# Nanobody substitutions against a Coprococcus WXG100 protein

The target is a WXG100 family type VII secretion target from Coprococcus.

Target sequence: MDTKEKMSMDEYNEIMSVVNQIEFAADEMKNDTVAELDKMVEKLTKVWQGEASDEYILRMKALRDWILNTVKSVYEAVENMSIEINNQYVD

Starting nanobody, numbered sequentially along the chain: QVQLQESGGGLVQPGGSLRLSCAASGSTSGIKRMGWYRQAPGKQRELVAAINSNLFPAMADSVKGRFTISRDNAKNTVYLQMNSLKPEDTAVYYCTANRRGDTDDYWGQGTQVTVSS

This is the structural model for those sequences.
Amino acid sequence: MDTKEKMSMDEYNEIMSVVNQIEFAADEMKNDTVAELDKMVEKLTKVWQGEASDEYILRMKALRDWILNTVKSVYEAVENMSIEINNQYVD
Amino acid sequence: QVQLQESGGGLVQPGGSLRLSCAASGSTSGIKRMGWYRQAPGKQRELVAAINSNLFPAMADSVKGRFTISRDNAKNTVYLQMNSLKPEDTAVYYCTANRRGDTDDYWGQGTQVTVSS
Repeated sequence: MDTKEKMSMDEYNEIMSVVNQIEFAADEMKNDTVAELDKMVEKLTKVWQGEASDEYILRMKALRDWILNTVKSVYEAVENMSIEINNQYVD
Repeated sequence: QVQLQESGGGLVQPGGSLRLSCAASGSTSGIKRMGWYRQAPGKQRELVAAINSNLFPAMADSVKGRFTISRDNAKNTVYLQMNSLKPEDTAVYYCTANRRGDTDDYWGQGTQVTVSS
């Protein structure tokens, strides 16, 4: 592990504020974007039936799952960044 | 499981203030983030504010400068101080929490905030 000069409290607070804003954006994707996509899939299912529509609905559900997996990766990155930042700020 | 109970909603005149509270109970160890969403009739639900266990807050642009989020980790309680309220802030406000290891967020039942003359 590289040893660097201690991070100042102002630097720590500024960096952690940015990390928290990244997590906030992931919260919006998880809870707002996915919910809206689910509403659109439900509406589509009501007005379009058949084997062709079933295929496109399956594709949209796969997109939904991909978004959630991406959000999960962002949360993991946020946690790893927080650990590293805390290590650099150690008293 | 985690249960969330909101309080502090009500009717207030434009320019007024309200303080919402949300207490978490049940399996509260491992709660990482707590936050607030709101949903007005006929509108999409939106994230208002969130705060992590290290007490770093984030606020939606629409409420920045007017709302403040805070958290008491010992009480597992999150607060939303709402100042300079406008009619467009009228909505049901939902408390949320995310716990380490859980895939879904926990949600309260909501508290109504109405800003009207």

Every structure and binding outcome here is computed, and none has been measured.

## Trial 1: R33K and A50M

R33K and A50M, placed together in the starting design, seem inconsequential for predicted binding. In the binder's CDR1, R33 forms salt bridges with target E23 and D27 and a hydrogen bond to target N20. Lysine keeps the bridges but drops the hydrogen bond. In CDR2, A50 rests against target F24, while methionine also reaches N20 and E23. The effects may be small or may cancel. The starting design remains the template, the best design so far, on which each trial builds.

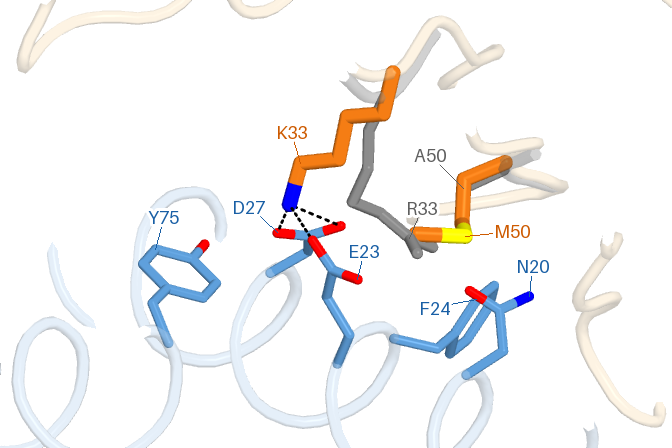
R33K and A50M near target N20, E23, F24, D27 and Y75, with old side chains in gray, new ones in orange and target residues in blue. In every panel, a dashed line is a polar contact in that particular model; the discussion ignores those that don't recur across predictions.

## Trial 2: D105I

As a result of D105I, predicted affinity falls. D105, in the binder's CDR3, makes a salt bridge with target K30. Isoleucine has no charge to offer that lysine, and the variant cannot be placed reliably on the target. The charge pair probably helps seat the loop, and the template keeps D105.

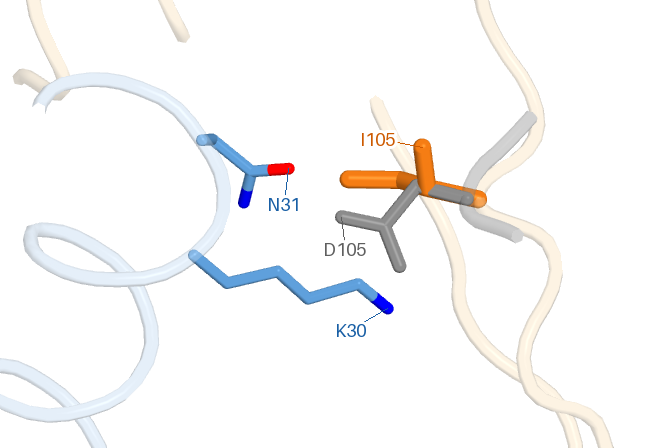
D105I beside target K30 and N31.

## Trial 3: R33V

For R33V, the predicted outcome is a loss of affinity. Valine is short and neutral, so it cannot reproduce arginine's salt bridges to target E23 and D27, and no dependable model of the complex emerges. This template appears to need a positive charge facing that acidic patch, so R33 stays.

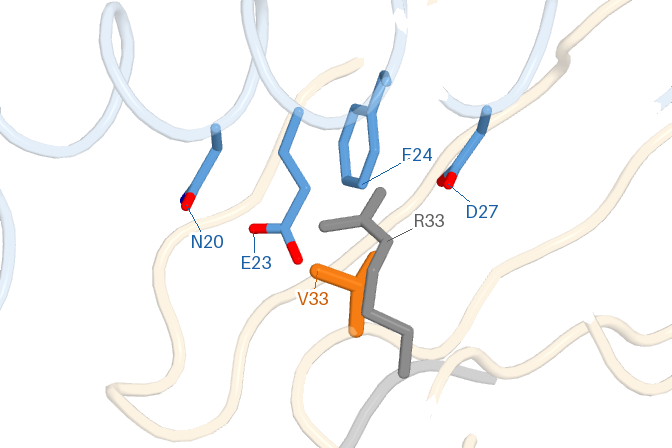
R33V with target N20, E23, F24 and D27.

## Trial 4: R100N

R100N appears to make little difference to predicted binding. The CDR3 arginine pairs with target E79, whereas asparagine finds no lasting partner. This salt bridge may be worth little, as often happens when water competes well for both charges. The template is unchanged.

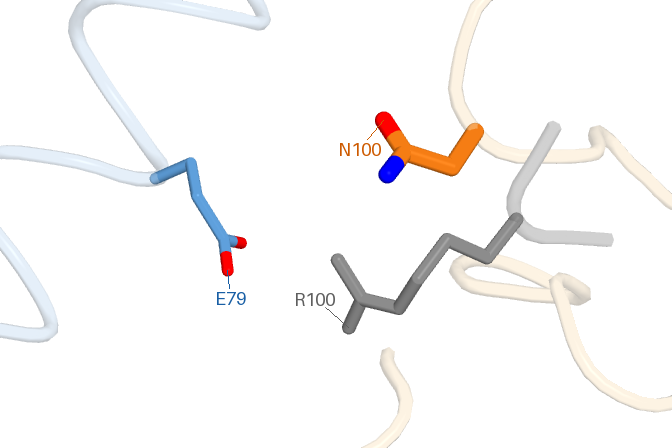
R100N near target E79.

## Trial 5: R33N

With R33N, modelled affinity drops. Arginine's links to target N20, E23 and D27 give way to an uncertain binding arrangement. Asparagine can form hydrogen bonds, but it lacks the reach and charge that arginine and lysine share, which suggests that polarity alone is not enough here. The substitution is set aside.

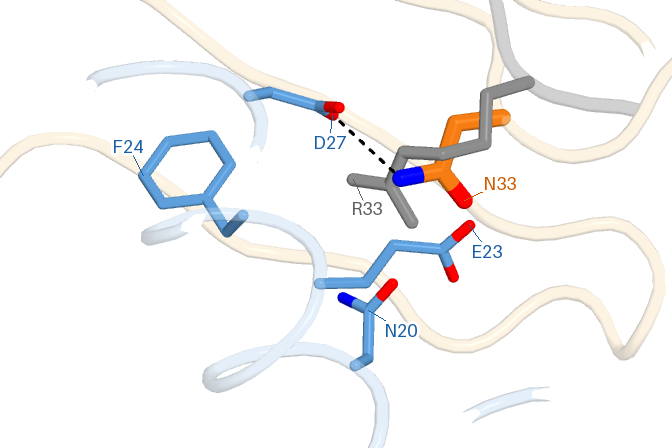
R33N facing target N20, E23, F24 and D27.

## Trial 6: N52S

The prediction for N52S is essentially no change in affinity. At this CDR2 position, asparagine and serine both only graze target N20, so exchanging one small polar group for another plausibly matters little. Binder R33 loses its hydrogen bond to N20 at no evident cost. The template keeps N52.

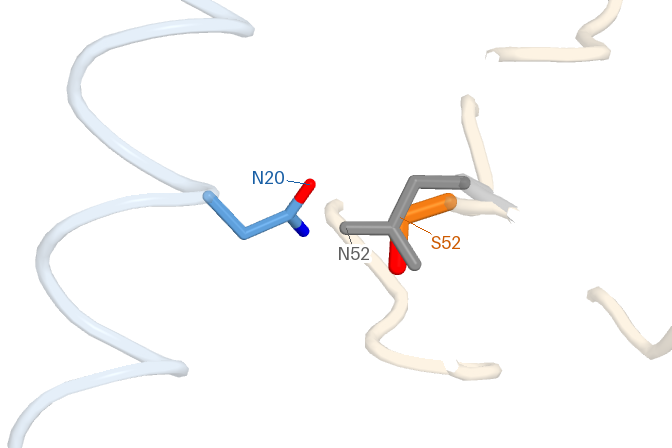
N52S next to target N20.

## Trial 7: A58E

A58E, placed in the template, seems unfavorable to predicted binding. The small CDR2 alanine sits against the ring of target F24, and with glutamate the binder has no well-defined placement. A larger, charged side chain probably fits poorly beside that ring, although this trial cannot separate size from charge. A58 is retained.

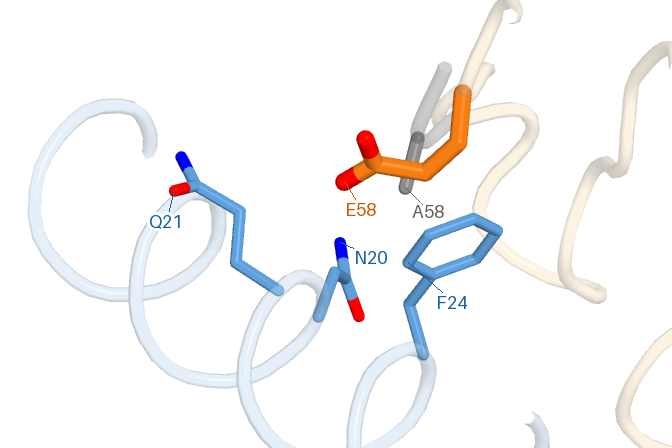
A58E among target N20, Q21 and F24.

## Trial 8: F56S and A58L

Combining F56S and A58L lowers predicted affinity. In CDR2, F56 lies across target Y12, N13, M16 and N20, while A58 meets target F24. The variant's position on the target is unresolved. Serine gives up a broad aromatic surface and leucine adds bulk, so either could be responsible. Neither is carried forward.

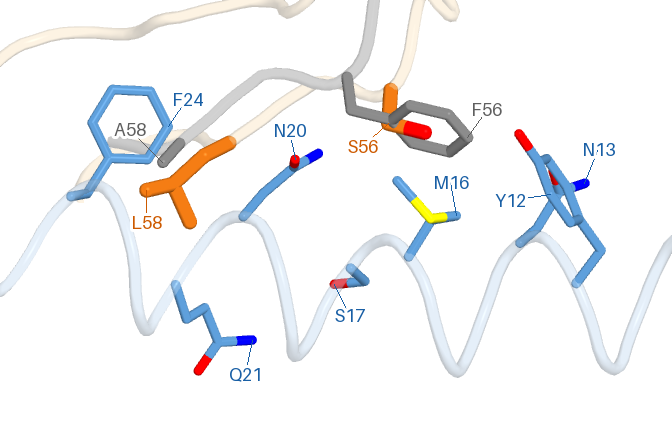
F56S and A58L with target Y12, N13, M16, S17, N20, Q21 and F24.

## Trial 9: N54D and R100S

For N54D with R100S, the predicted outcome is a gain of affinity. In CDR2, N54 has no persistent contact, but aspartate settles against target M16. In CDR3, serine replaces arginine's salt bridge to target E79 with a hydrogen bond, and binder T103 gains contact with target K72. A smaller residue at 100 may let the loop sit closer, but neither substitution can be credited alone. Both enter the template.

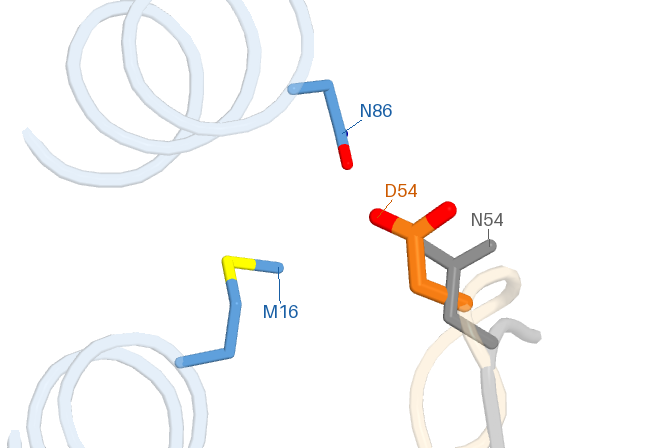
N54D near target M16 and N86.

## Trial 10: K32Y

K32Y appears to work against predicted binding. The CDR1 lysine only brushes target E79, and tyrosine makes similarly faint contact with target E23. These contacts do not explain the loss, though removing a positive charge near acidic residues could contribute. The template keeps K32.

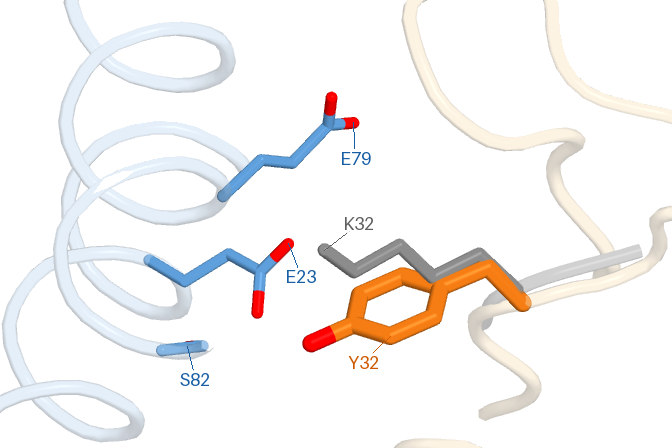
K32Y with target E23, E79 and S82.

## Trial 11: T103I

As a result of T103I, predicted affinity rises. The CDR3 threonine lies against target K72 and Y75, and its backbone forms a hydrogen bond to target K30. Isoleucine preserves all of this and adds packing against K30 and V71. Lysines have long hydrocarbon stems, so together with valine and tyrosine they likely offer a surface that suits a larger nonpolar group. I103 joins the template.

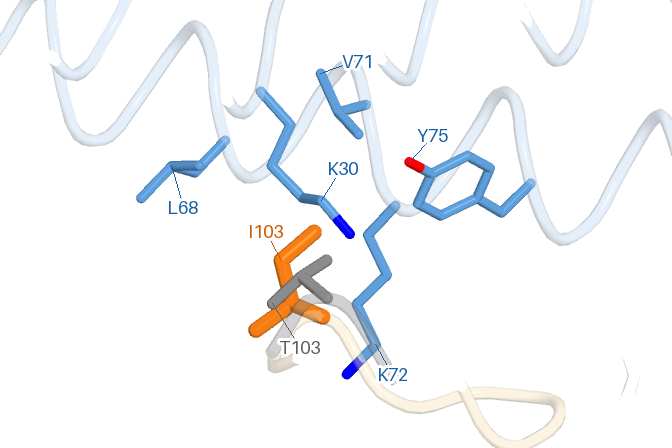
T103I among target K30, L68, V71, K72 and Y75.

## Trial 12: A58I

The prediction for A58I is a large loss of affinity. Where alanine tucks against target F24, isoleucine leaves the complex without a trustworthy arrangement. Since a nonpolar replacement also fares badly here, size looks like a better explanation than charge alone. A58 stays.

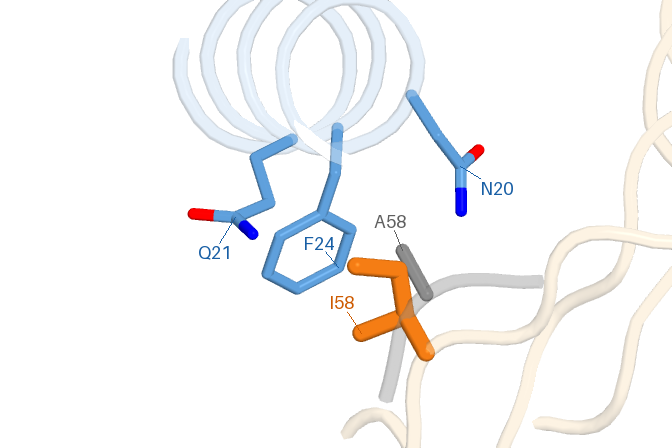
A58I beside target N20, Q21 and F24.

## Trial 13: N98R

N98R, placed in the template, seems favorable to predicted binding. The CDR3 asparagine scarcely reaches target K30. Arginine extends to form salt bridges with target E23 and D27, and both leans on and hydrogen bonds to target Y75. These gains apparently outweigh its closeness to the positive K30. In the binder's framework, R45 gains hydrogen bonding to target N31 as Y37 loses it, and L47 gains contact with target E28. R98 is carried forward.

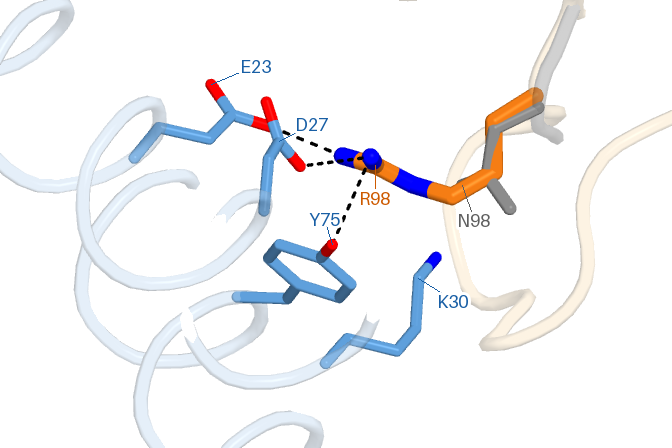
N98R with target E23, D27, K30 and Y75.

## Trial 14: R98G and I103T

With R98G and I103T together, computed affinity declines. Glycine gives up arginine's contacts with target E23, D27 and Y75. Threonine keeps the backbone hydrogen bond to target K30 but no longer packs against it. Binder R33 also loses its salt bridge to E23. Each substitution removes a side chain favored in an earlier trial, so both may contribute, and the template stands.

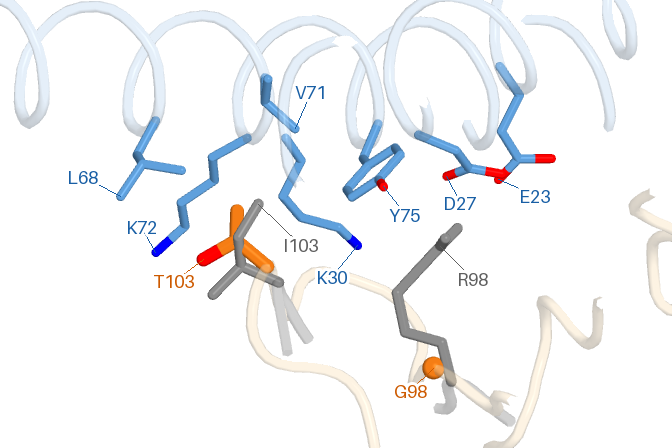
R98G and I103T near target E23, D27, K30, L68, V71, K72 and Y75.

## Trial 15: N52T and R98G

For N52T with R98G, the predicted outcome is weaker binding. In this template, binder N52 forms a hydrogen bond to target E23, while threonine only skims N20 and E23. Glycine again removes the salt bridges from position 98, this time with I103 intact. The missing arginine is a plausible common cause, but N52T may share the blame. Neither is adopted.

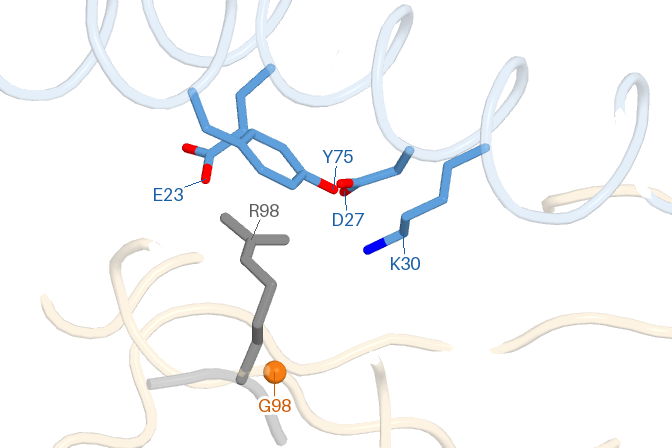
R98G facing target E23, D27, K30 and Y75.

## Trial 16: R33V

R33V, placed in the current template, seems inconsequential for predicted binding. Valine loses the salt bridges to target E23 and D27 and the hydrogen bond to target N20, while binder N52 switches its hydrogen bond from E23 to N20.

The same substitution lowers predicted affinity in trial 3. The likely difference is that binder R98 now supplies a positive charge to the same acidic pair, making R33 less necessary. With no gain from the change, the template keeps R33.

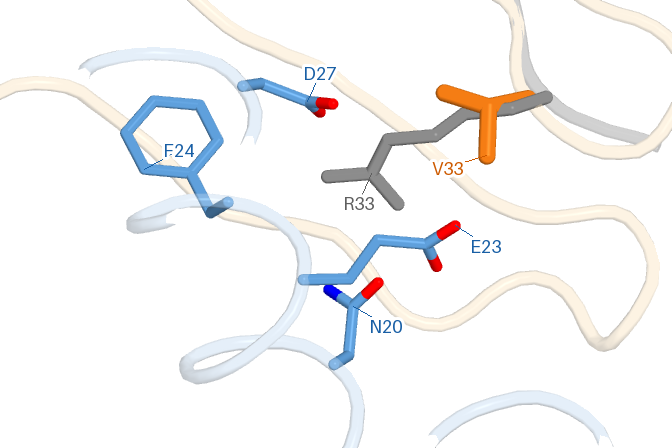
R33V beside target N20, E23, F24 and D27.

## Trial 17: A58L

As a result of A58L alone, predicted affinity falls sharply. Leucine keeps alanine's contact with target F24 and also reaches N20 and Q21. Elsewhere, binder R45 loses hydrogen bonding to target N31, while binder Y37, Q44 and D54 gain hydrogen bonds to target N31, E36 and N86, respectively. The extra bulk may push the interface into a poorer fit, despite the new contacts. A58 remains.

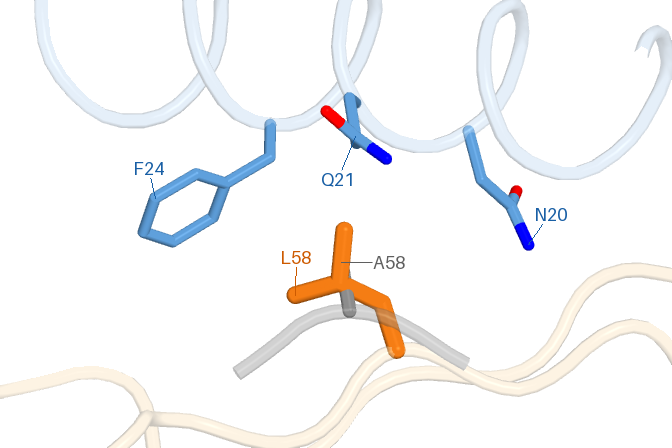
A58L with target N20, Q21 and F24.

## Trial 18: N52W and R98F

The prediction for N52W with R98F is a large loss of affinity. The binder shifts on the target. Tryptophan retains a hydrogen bond to target E23 and lies against Y75 and E79, while phenylalanine meets target K72 in place of arginine's partners E23, D27 and Y75. Binder K32 trades its salt bridge with target E23 for one with E79. Aromatic packing seems a poor replacement for charge pairing, though the two substitutions cannot be separated. Both are left out.

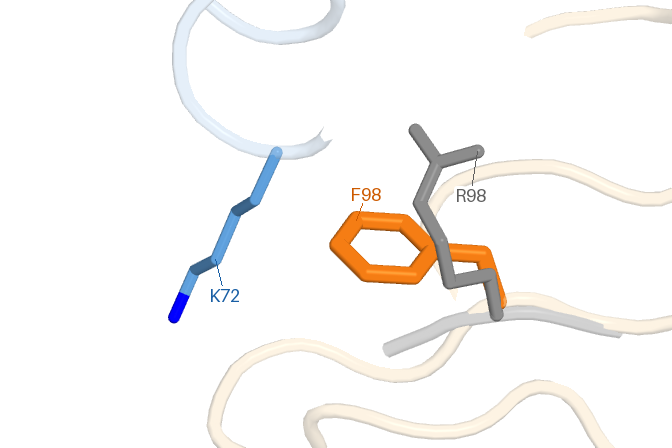
R98F near target K72, with the old binder laid onto the new pose.

## Trial 19: P57H

P57H appears neutral for predicted binding. The CDR2 proline's backbone forms a hydrogen bond to target N20, which histidine only grazes. Binder R45 and A50 lose contacts with target N31 and F24, while binder K32, Y37 and Q44 gain contacts with target E79, N31 and E36. These changes may balance out, and the template keeps P57.

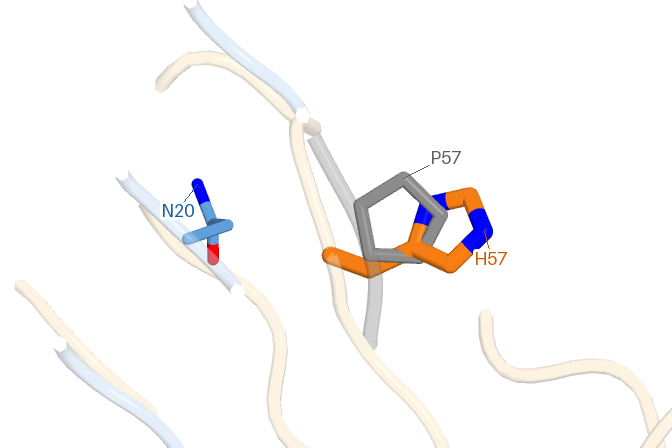
P57H next to target N20.

## The overall best: N54D, N98R, R100S and T103I

The highest-ranked variant is the template from trial 13. It is predicted to bind far better than the starting design, and its interface is modelled with confidence.

Final sequence: QVQLQESGGGLVQPGGSLRLSCAASGSTSGIKRMGWYRQAPGKQRELVAAINSDLFPAMADSVKGRFTISRDNAKNTVYLQMNSLKPEDTAVYYCTARRSGDIDDYWGQGTQVTVSS

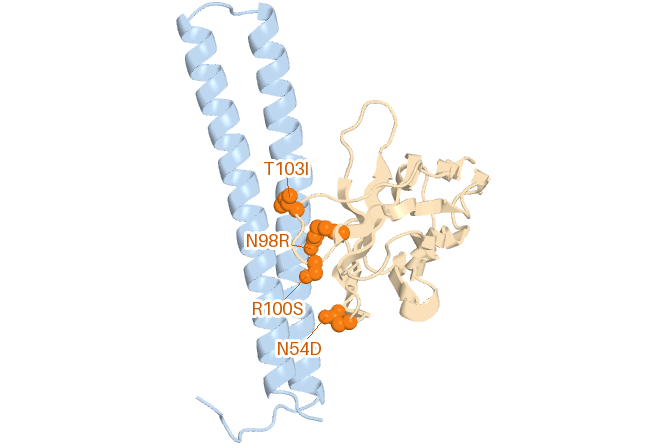
The whole final complex, with the target in pale blue, the binder in pale orange and side chains that differ from the start as orange spheres.

## What this target wants from a binder

The predictions favor a long, positively charged side chain facing target E23 and D27. Arginine at binder position 98 serves this patch and also engages target Y75. R33 reaches the same acids, and it matters in the starting design but can give way to valine in a template containing R98.

In the rest of CDR3, the models favor nonpolar isoleucine at 103 against target K30, V71, K72 and Y75, and a negative charge at 105 to pair with K30. The salt bridge from binder position 100 to target E79 looks dispensable, and S100 with D54 is supported only as a pair.

In CDR2, the predictions favor keeping position 58 as small as alanine beside target F24. Aromatic F56 covers the target helix from Y12 to N20, although its contribution is never tested alone. Binder framework residues Y37, Q44, R45 and L47 complete the modelled interface along target F24 to D32, with their preferences untested.

The changes the predictions advise against are adding bulk at binder position 58, replacing K32 with tyrosine, removing the charge at 105, and leaving the target's E23 and D27 without a positive partner.